# Substitutions in an antibody Fv against a clostridial cupin

The target, a cupin domain-containing protein from Clostridia: MIRRKDELTKVVGPIEGGKGNITRELLIEGDELKNQAKVFAKLSVPVGGSVGLHEHNKDYEVYYILSGKGEVLDGDKIVQVNEGDVVYAINTKHYIENIGDEELVFLAVIINL

The starting Fv: VH: QVQLTESGPGLVAPSQSLSITCTVSGFSVSTYWMHWVRQPPGKGLEWLVVILQDDSSYYNSALKSRLSISKDNSKSQVFLKMNSLQTDDTAMYYCARDSRMDYWGQGTTLTVSS VL: DIELTQSPATLSVTPGDSVSLSCRASQSVENRLHWYQQKSHESPRLLIKYADERESGIPSRFSGSGSGTDFTLSINSVETEDFGMYFCQQNYLMPLTFGGGTKLEIK

Structure prediction before any mutation:
Amino acid sequence: MIRRKDELTKVVGPIEGGKGNITRELLIEGDELKNQAKVFAKLSVPVGGSVGLHEHNKDYEVYYILSGKGEVLDGDKIVQVNEGDVVYAINTKHYIENIGDEELVFLAVIINL
Amino acid sequence: QVQLTESGPGLVAPSQSLSITCTVSGFSVSTYWMHWVRQPPGKGLEWLVVILQDDSSYYNSALKSRLSISKDNSKSQVFLKMNSLQTDDTAMYYCARDSRMDYWGQGTTLTVSS
Amino acid sequence: DIELTQSPATLSVTPGDSVSLSCRASQSVENRLHWYQQKSHESPRLLIKYADERESGIPSRFSGSGSGTDFTLSINSVETEDFGMYFCQQNYLMPLTFGGGTKLEIK
Repeated sequence: MIRRKDELTKVVGPIEGGKGNITRELLIEGDELKNQAKVFAKLSVPVGGSVGLHEHNKDYEVYYILSGKGEVLDGDKIVQVNEGDVVYAINTKHYIENIGDEELVFLAVIINL
Repeated sequence: QVQLTESGPGLVAPSQSLSITCTVSGFSVSTYWMHWVRQPPGKGLEWLVVILQDDSSYYNSALKSRLSISKDNSKSQVFLKMNSLQTDDTAMYYCARDSRMDYWGQGTTLTVSS
Repeated sequence: DIELTQSPATLSVTPGDSVSLSCRASQSVENRLHWYQQKSHESPRLLIKYADERESGIPSRFSGSGSGTDFTLSINSVETEDFGMYFCQQNYLMPLTFGGGTKLEIK
């Protein structure tokens, strides 16, 4: 099965109490996730927008940055992430904000433990 | 329009506890980091504490045992509690918003004196 | 904790002069250094974020540069309204810390 980019389900709104409206393009969804993942999506964050602070306890999350400039909380550090960077969050709280002047785009995957 | 307003008791005796309130408008305290920063008379700025969107907090290392922060999202308020006040806690106390502290209140003066 | 050292402590200038204020971090903070202005009897005001980005509404005579441990705030052609205190602040590592400040005063 091939899904074309203009056929992706789009969900627009705040995520985890963050700033602004985030566009989630669901790459696979529902039964396609096979109860192995909760999220497999491309996220687009407007300038000044953010995915709010949240925690993973029975799953883990990976962001793969496709474009733009982001800011993440990594333990006690506040770190910039750029195209090609990977954010890995397990047993911790994390947050990402668009700190650039263009849209921040990343792949987000939440895998069940 | 973003606004932050601090309020507090003004004058407090040593060894007492206090609570200082930051009341905000134009944004939600549920979506922004909120900080407390103080400035002793004629001195520089000292960062005290931040509360994050999920109520988790990070504290100034030297003051951690005497400070706590909380918020009430429905009242648009952030609270600083400080125990065991001493005269060197006399300062202007500010609240500020976001990881970059882009908006600040006008400050409230705390004087700790016998 | 990351210590920020600002120099000079005081800078006396005439309106129209151009000046540079220094901030040195005890370890790399990457670009997580911000500059604040505080005029007498006022709250601090964010000027420059991420070392070199002017906050909205800040005049173009203010600029920032640097990365890692060495940072500079430059004011091109100082105006009378610019006199006051300037603080650098890092948000690379908790706990957040401020520099000791530089006082910009009229000569």

The site centres on target residues 75 to 80, where a loop runs into a strand. Leu53, Ile78, Val79, Tyr95 and Ile99 offer nonpolar surface, among the charges of Lys19, Glu71, Asp76, Lys77, Lys93 and Glu97. Antibody residues are labelled heavy-chain or light-chain and numbered sequentially along each chain; unlabelled residues are the target's. All structures and outcomes here are computed, and none has been confirmed by experiment.

## Trial 1: heavy-chain Y32F + light-chain Y92L

Heavy-chain Tyr32 rests against Lys19, while light-chain Tyr92 lies on Lys77 and makes a backbone hydrogen bond with Ile78. The variant's predicted affinity is far lower than that of the starting Fv, which remains the working design. No reliable pose emerges. Leucine may cover the strand less well than a ring, but either substitution could be responsible.

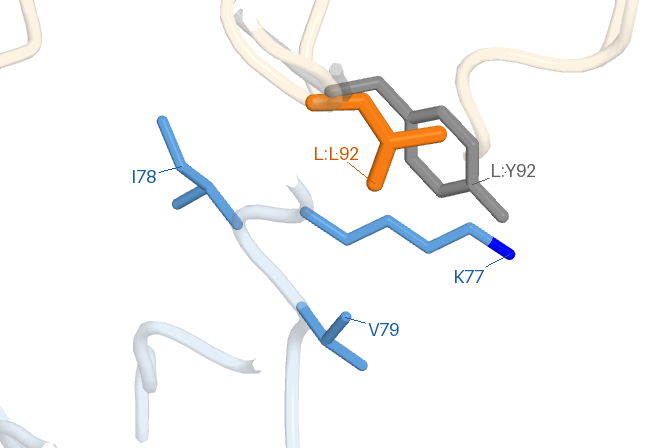
Light-chain Y92L near Lys77, Ile78 and Val79, overlaid on the earlier pose, with the old side chain gray, the new one orange and target residues blue. Throughout, dashed lines are the polar contacts of just the one model drawn; the text counts only contacts that most of the models share.

## Trial 2: heavy-chain Y58F + R100Y

Heavy-chain Tyr58 hydrogen-bonds to the Gly75 backbone and touches Asp76. Heavy-chain Arg100 forms salt bridges with Glu71 and Glu97, close to the like charge of Lys19. The pair sharply reduces predicted binding, and the complex cannot be modelled with confidence. Removing a cation from between two carboxylates is a plausible cause, though it is not tested alone.

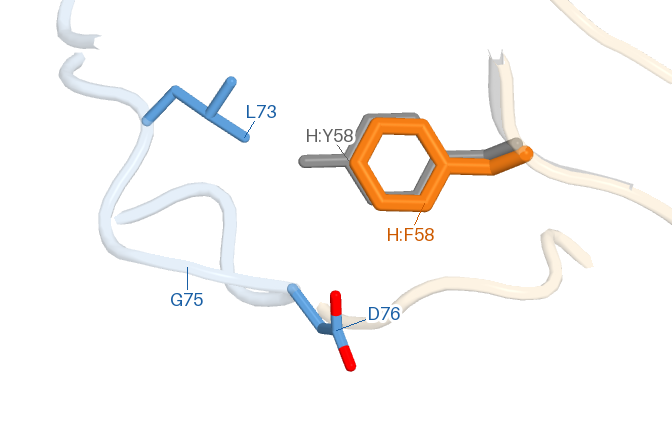
Heavy-chain Y58F near Leu73, Gly75 and Asp76, overlaid on the earlier pose.

## Trial 3: heavy-chain Y58L + light-chain R32Y + Y50N

Heavy-chain Tyr58 again gives up its place beside Gly75 and Asp76. Light-chain Arg32 pairs with Glu71 and touches Gln80, and light-chain Tyr50 hydrogen-bonds to Glu71 and leans on Ile99. The computed verdict is much weaker binding. There is no dependable pose to inspect, though changing two neighbours of Glu71 at once may spoil the fit there.

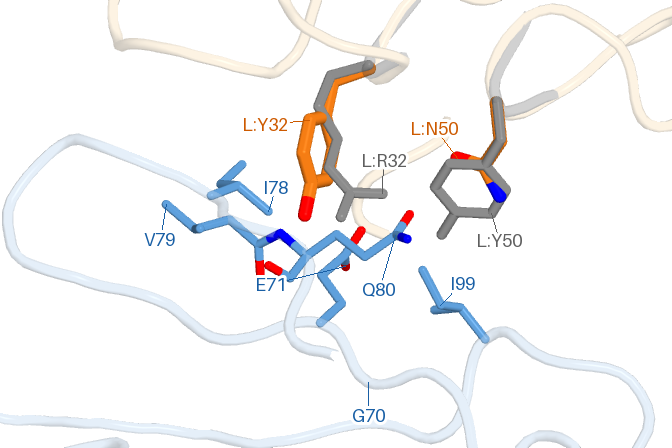
Light-chain R32Y + Y50N around Glu71, Gln80 and Ile99, overlaid on the earlier pose.

## Trial 4: heavy-chain Q53M + Y58F + light-chain N91G

Heavy-chain Gln53 only grazes Leu53, heavy-chain Tyr58 holds the Gly75 backbone, and light-chain Asn91 sits against Ile78. Predicted affinity is higher, and this becomes the working design.

Heavy-chain Met53 packs against both Leu53 and Tyr95, a patch that should suit a flexible nonpolar side chain. Heavy-chain Phe58 loses the hydrogen bond but stays on Asp76. Light-chain Gly91 has little contact with Ile78, which light-chain Met94 now reaches. Credit cannot be divided, but Y58F is tolerated here, which casts suspicion on R100Y in trial 2.

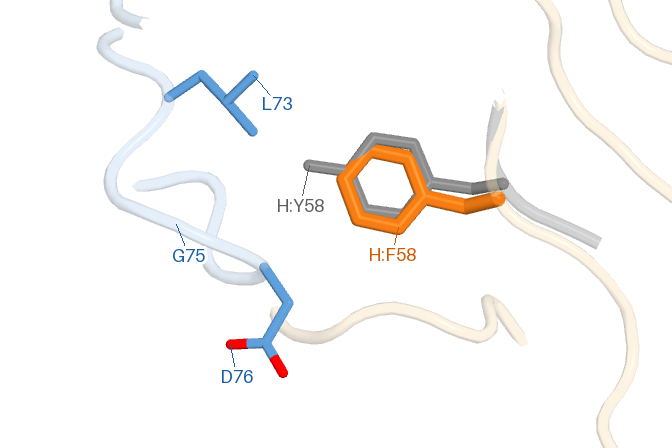
Heavy-chain Y58F beside Leu73, Gly75 and Asp76.

## Trial 5: heavy-chain S99Y + light-chain R32L + Y50H

All three original residues engage Glu71, heavy-chain Ser99 and light-chain Tyr50 by hydrogen bonds and light-chain Arg32 by a salt bridge. The arginine also touches Val79 and Gln80, and the tyrosine Ile99. These substitutions greatly reduce predicted binding and leave no trustworthy pose. Glu71 may be left short of partners, or crowded by a ring where a serine stood.

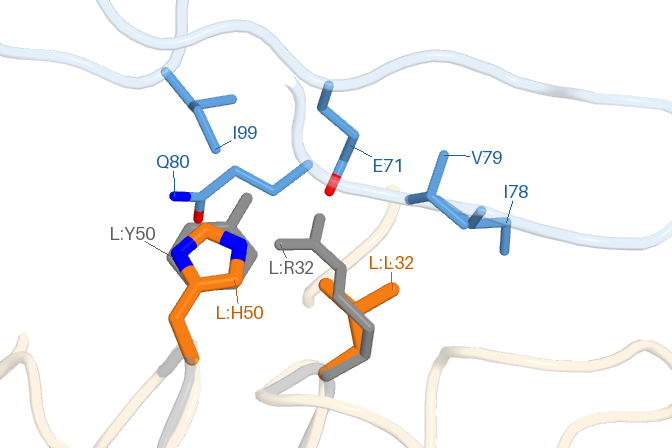
Light-chain R32L + Y50H around Glu71, Val79 and Ile99, overlaid on the earlier pose.

## Trial 6: heavy-chain Y32N

Heavy-chain Tyr32 lies against Lys19. With asparagine there, modelled binding improves, and the substitution is carried forward.

The contacts do not explain the gain. Heavy-chain Asn32 hardly reaches Lys19, heavy-chain Met53 slips off Leu53, and Glu71 loses both its salt bridge with heavy-chain Arg100 and its hydrogen bond with light-chain Tyr50. The ring at this position is apparently dispensable.

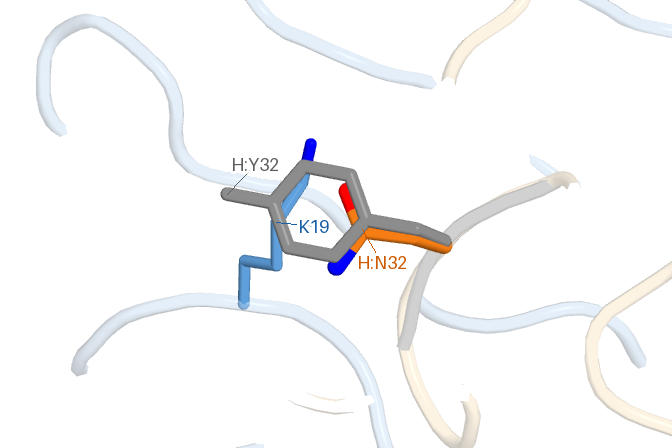
Heavy-chain Y32N beside Lys19.

## Trial 7: light-chain R32M

Light-chain Arg32 forms a salt bridge with Glu71, touches Val79 and hydrogen-bonds to the Ile78 backbone. Predicted affinity is about the same, so the working design keeps arginine.

Methionine lies along Glu71, Ile78 and Val79, and light-chain Tyr50 regains its hydrogen bond to Glu71. These contacts seem to compensate for the lost polar ones, suggesting that the position needs a long, flexible side chain more than a charge.

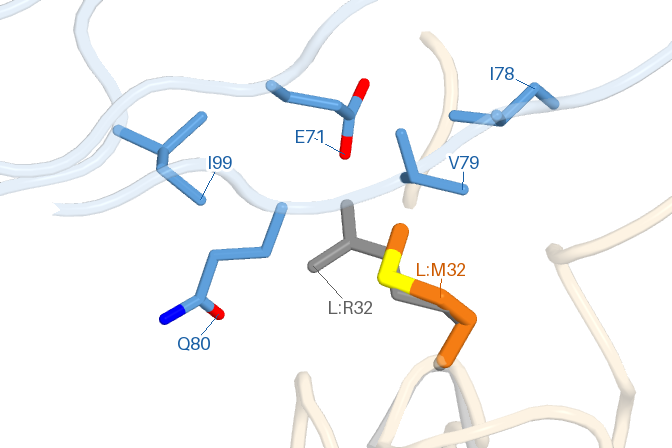
Light-chain R32M among Glu71, Ile78, Val79 and Gln80.

## Trial 8: heavy-chain W33M + D55G

Heavy-chain Trp33 covers Ile78 and Tyr95, while heavy-chain Asp55 has no lasting contact with the target. The pair improves predicted binding, and both join the working design.

Heavy-chain Met33 keeps the tryptophan's partners with less bulk. Nearby, heavy-chain Asn32 gains a hydrogen bond to Lys19, heavy-chain Ser56 gains one to Lys93, and heavy-chain Met53 returns to Leu53. The glycine makes no steady contact either, but its flexibility, the slimmer methionine or both may let these loops settle against the target.

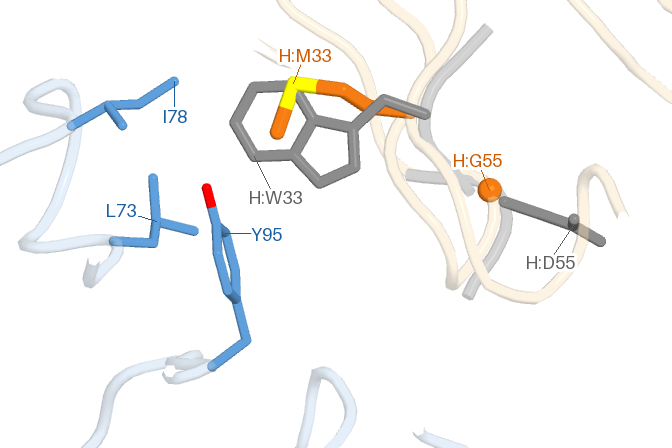
Heavy-chain W33M + D55G, with Leu73, Ile78 and Tyr95.

## Trial 9: light-chain R32M + E53T + M94F

Light-chain Arg32 pairs with Glu71, and light-chain Glu53 with Lys69. Light-chain Met94 touches Asp76 and Ile78 and makes a backbone hydrogen bond with Asp76. The computed verdict is stronger binding, and all three are kept.

Light-chain Met32 again spans Glu71, Ile78 and Val79, and light-chain Phe94 preserves its predecessor's contacts, while light-chain Thr53 loses touch with the target. Light-chain Asn31 settles on Gln80 and light-chain Tyr50 bonds to Glu71, although heavy-chain Ser99 leaves Ile78. Both salt bridges are thus expendable here. Since R32M alone was neutral earlier, the gain may come from the other substitutions or from the combination.

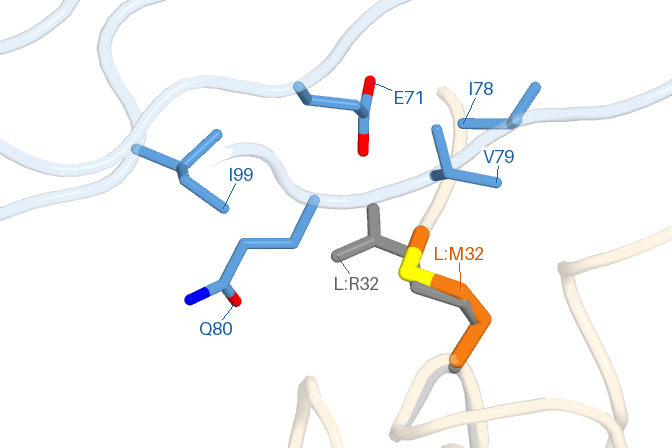
Light-chain R32M with Glu71, Ile78, Val79 and Gln80.

## Trial 10: light-chain L93I

Light-chain Leu93 rests on Asp76 and Lys77. The variant's expected affinity matches that of the working design, which stays as it is. Isoleucine touches the same two residues, so the position of the branch seems to matter little.

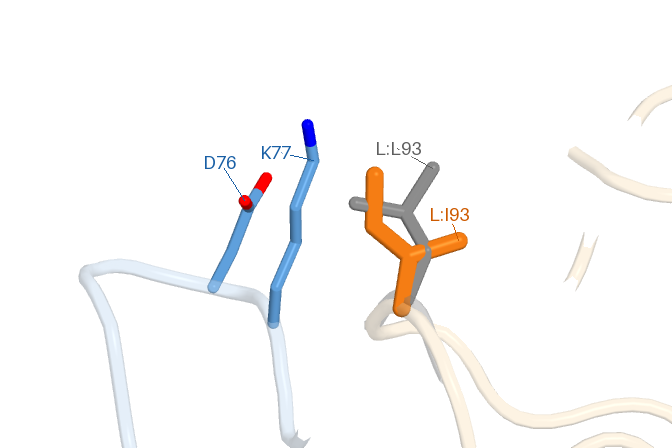
Light-chain L93I beside Asp76 and Lys77.

## Trial 11: light-chain L93M

The same leucine, lying on Asp76 and Lys77, becomes methionine. This does essentially nothing to predicted binding, and leucine stays. Methionine keeps only the Lys77 contact, suggesting that packing against Asp76 from here contributes little.

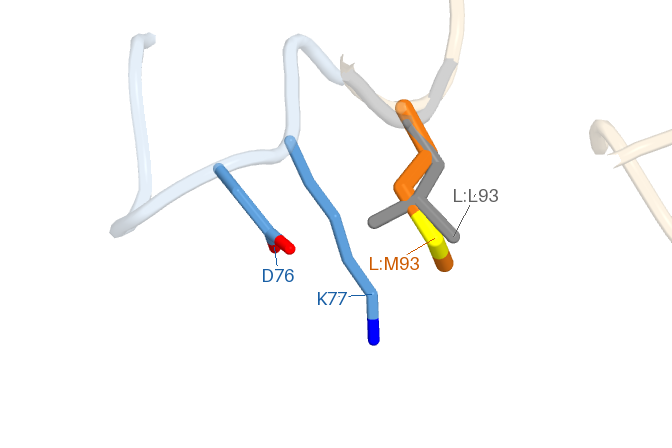
Light-chain L93M beside Asp76 and Lys77.

## Trial 12: light-chain M32F

Light-chain Met32 lies across Glu71, Ile78 and Val79. With phenylalanine, modelled binding worsens greatly, and methionine is retained.

The ring keeps those partners and adds Gln80, but light-chain Asn31 no longer packs against Gln80 and heavy-chain Met33 comes off Ile78. A broad, rigid group probably displaces its neighbours where arginine or methionine can bend to fit. A tyrosine here may have contributed similarly in trial 3.

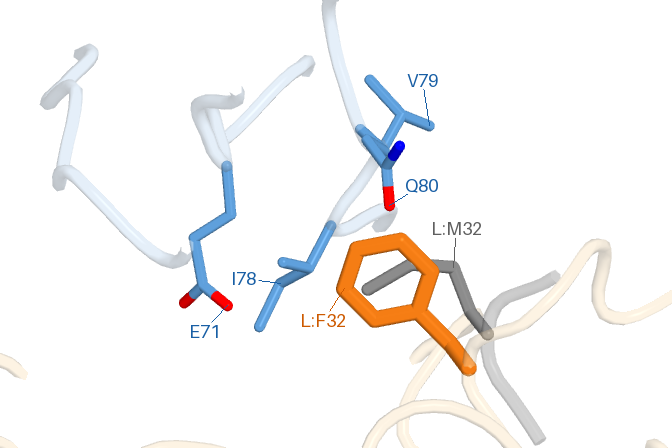
Light-chain M32F among Glu71, Ile78, Val79 and Gln80.

## Trial 13: heavy-chain T31W + light-chain Y92E + L93E

Heavy-chain Thr31 touches Lys19. Light-chain Tyr92 covers Lys77 and Val79, with its backbone bonded to Ile78, and light-chain Leu93 rests on Asp76 and Lys77. Predicted affinity is far lower, and none is adopted.

Heavy-chain Trp31 still meets Lys19. Light-chain Glu92 keeps the backbone bond but loses the packing, while light-chain Glu93 trades contact with Asp76 for a salt bridge to Lys77. Light-chain Asn31 also stops packing against Gln80. Uncovering the strand and adding negative charge near Asp76 may outweigh the new ion pair, though the tryptophan could share the blame.

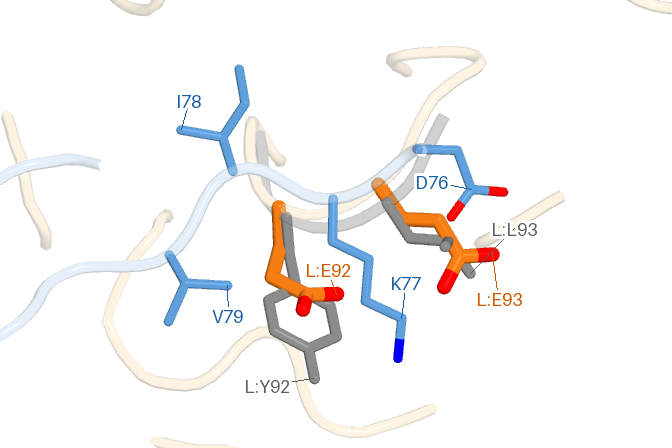
Light-chain Y92E + L93E along Asp76, Lys77, Ile78 and Val79.

## Trial 14: heavy-chain D54I + light-chain G91P

Heavy-chain Asp54 touches Leu53 and forms a salt bridge with Lys93, while light-chain Gly91 just brushes Ile78. The pair greatly reduces predicted binding and is set aside.

Heavy-chain Ile54 keeps both neighbours but cannot balance the lysine's charge. Light-chain Pro91 is no more engaged than glycine, and the packing of light-chain Asn31 on Gln80 and light-chain Met32 on Glu71 disappears. The lost ion pair, a loop constrained by proline, or both could account for the drop.

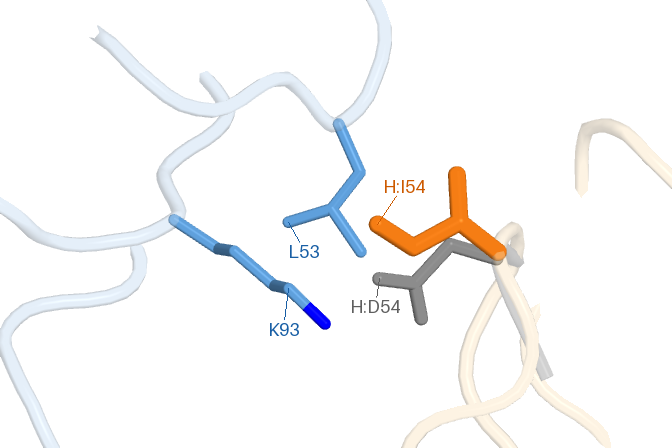
Heavy-chain D54I beside Leu53 and Lys93.

## Trial 15: heavy-chain M53F + D54E + light-chain L93P

Heavy-chain Met53 sits on Leu53 and Tyr95, heavy-chain Asp54 touches Leu53 and pairs with Lys93, and light-chain Leu93 meets Asp76 and Lys77. The computed verdict is far weaker binding, leaving the working design unchanged.

Each new residue keeps the old contacts, salt bridge included, so these do not explain the loss. Elsewhere, heavy-chain Ser56 loses its bond to Lys93 and light-chain Met32 leaves Glu71, while heavy-chain Ser99 reaches Ile78. Added bulk in one loop or proline in the other may shift the fit.

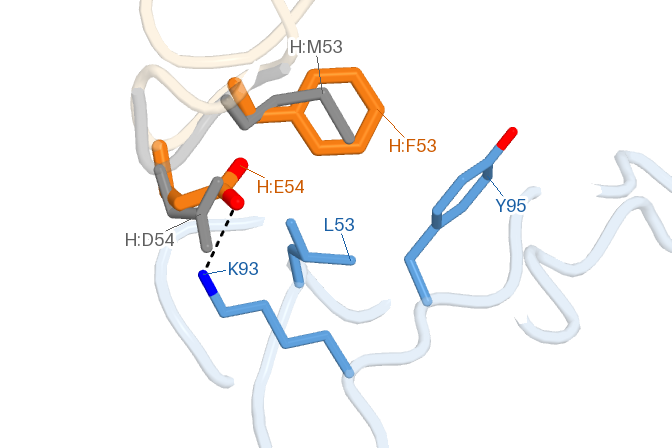
Heavy-chain M53F + D54E with Leu53, Lys93 and Tyr95.

## Trial 16: heavy-chain S57A + light-chain D52T

Neither heavy-chain Ser57 nor light-chain Asp52 makes persistent contact with the target. Predicted affinity is about the same, and the pair is not kept. The replacements also make no steady contact, which probably explains the indifference.

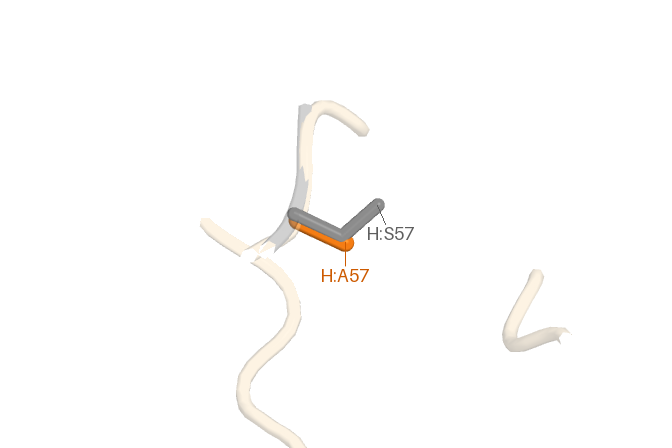
Heavy-chain S57A, with no target residue close enough to draw.

## The final design

The best design overall comes from trial 9 and carries heavy-chain Y32N + W33M + Q53M + D55G + Y58F and light-chain R32M + E53T + N91G + M94F. Its interface is modelled with confidence, and its predicted binding is far stronger than at the start.

Its sequence: VH: QVQLTESGPGLVAPSQSLSITCTVSGFSVSTNMMHWVRQPPGKGLEWLVVILMDGSSFYNSALKSRLSISKDNSKSQVFLKMNSLQTDDTAMYYCARDSRMDYWGQGTTLTVSS VL: DIELTQSPATLSVTPGDSVSLSCRASQSVENMLHWYQQKSHESPRLLIKYADTRESGIPSRFSGSGSGTDFTLSINSVETEDFGMYFCQQGYLFPLTFGGGTKLEIK

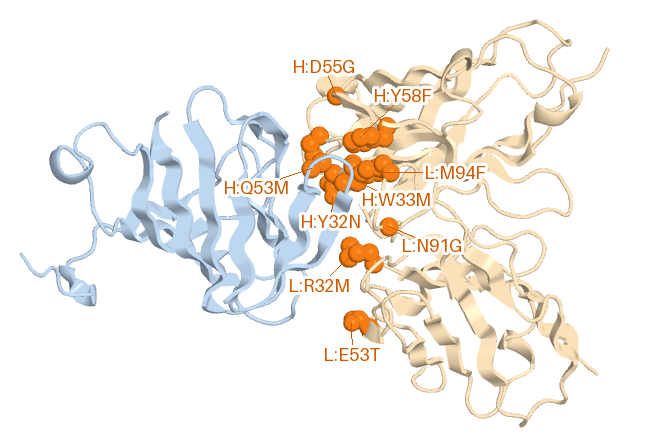
The final complex, with the target pale blue, the binder pale orange and side chains that differ from the start as orange spheres.

## What this target wants from a binder

The predictions favor flexible nonpolar side chains on the hydrophobic patches: heavy-chain Met33 on Ile78 and Tyr95, heavy-chain Met53 on Leu53 and Tyr95, and light-chain Met32 across Ile78 and Val79, where arginine also serves. Along the target's 76 to 79 stretch, the favored design has light-chain Tyr92 and Phe94, each combining a ring with a backbone hydrogen bond, and heavy-chain Phe58 on Asp76. Leucine, isoleucine and methionine do about equally well at light-chain 93.

Around that core, it keeps polar partners for the target's charges: heavy-chain Asp54 and Ser56 for Lys93, heavy-chain Arg100 for Glu97, heavy-chain Ser99 and light-chain Tyr50 for Glu71, and the small heavy-chain Asn32 for Lys19. Of these, only the asparagine's position is tested alone.

The clearest thing to avoid is a ring at light-chain 32. Less certainly, because they appear only in combinations, the predictions disfavor replacing light-chain Tyr92 or Tyr50 or heavy-chain Asp54, Ser99 or Arg100, putting proline at light-chain 91 or 93, and adding acids near Asp76.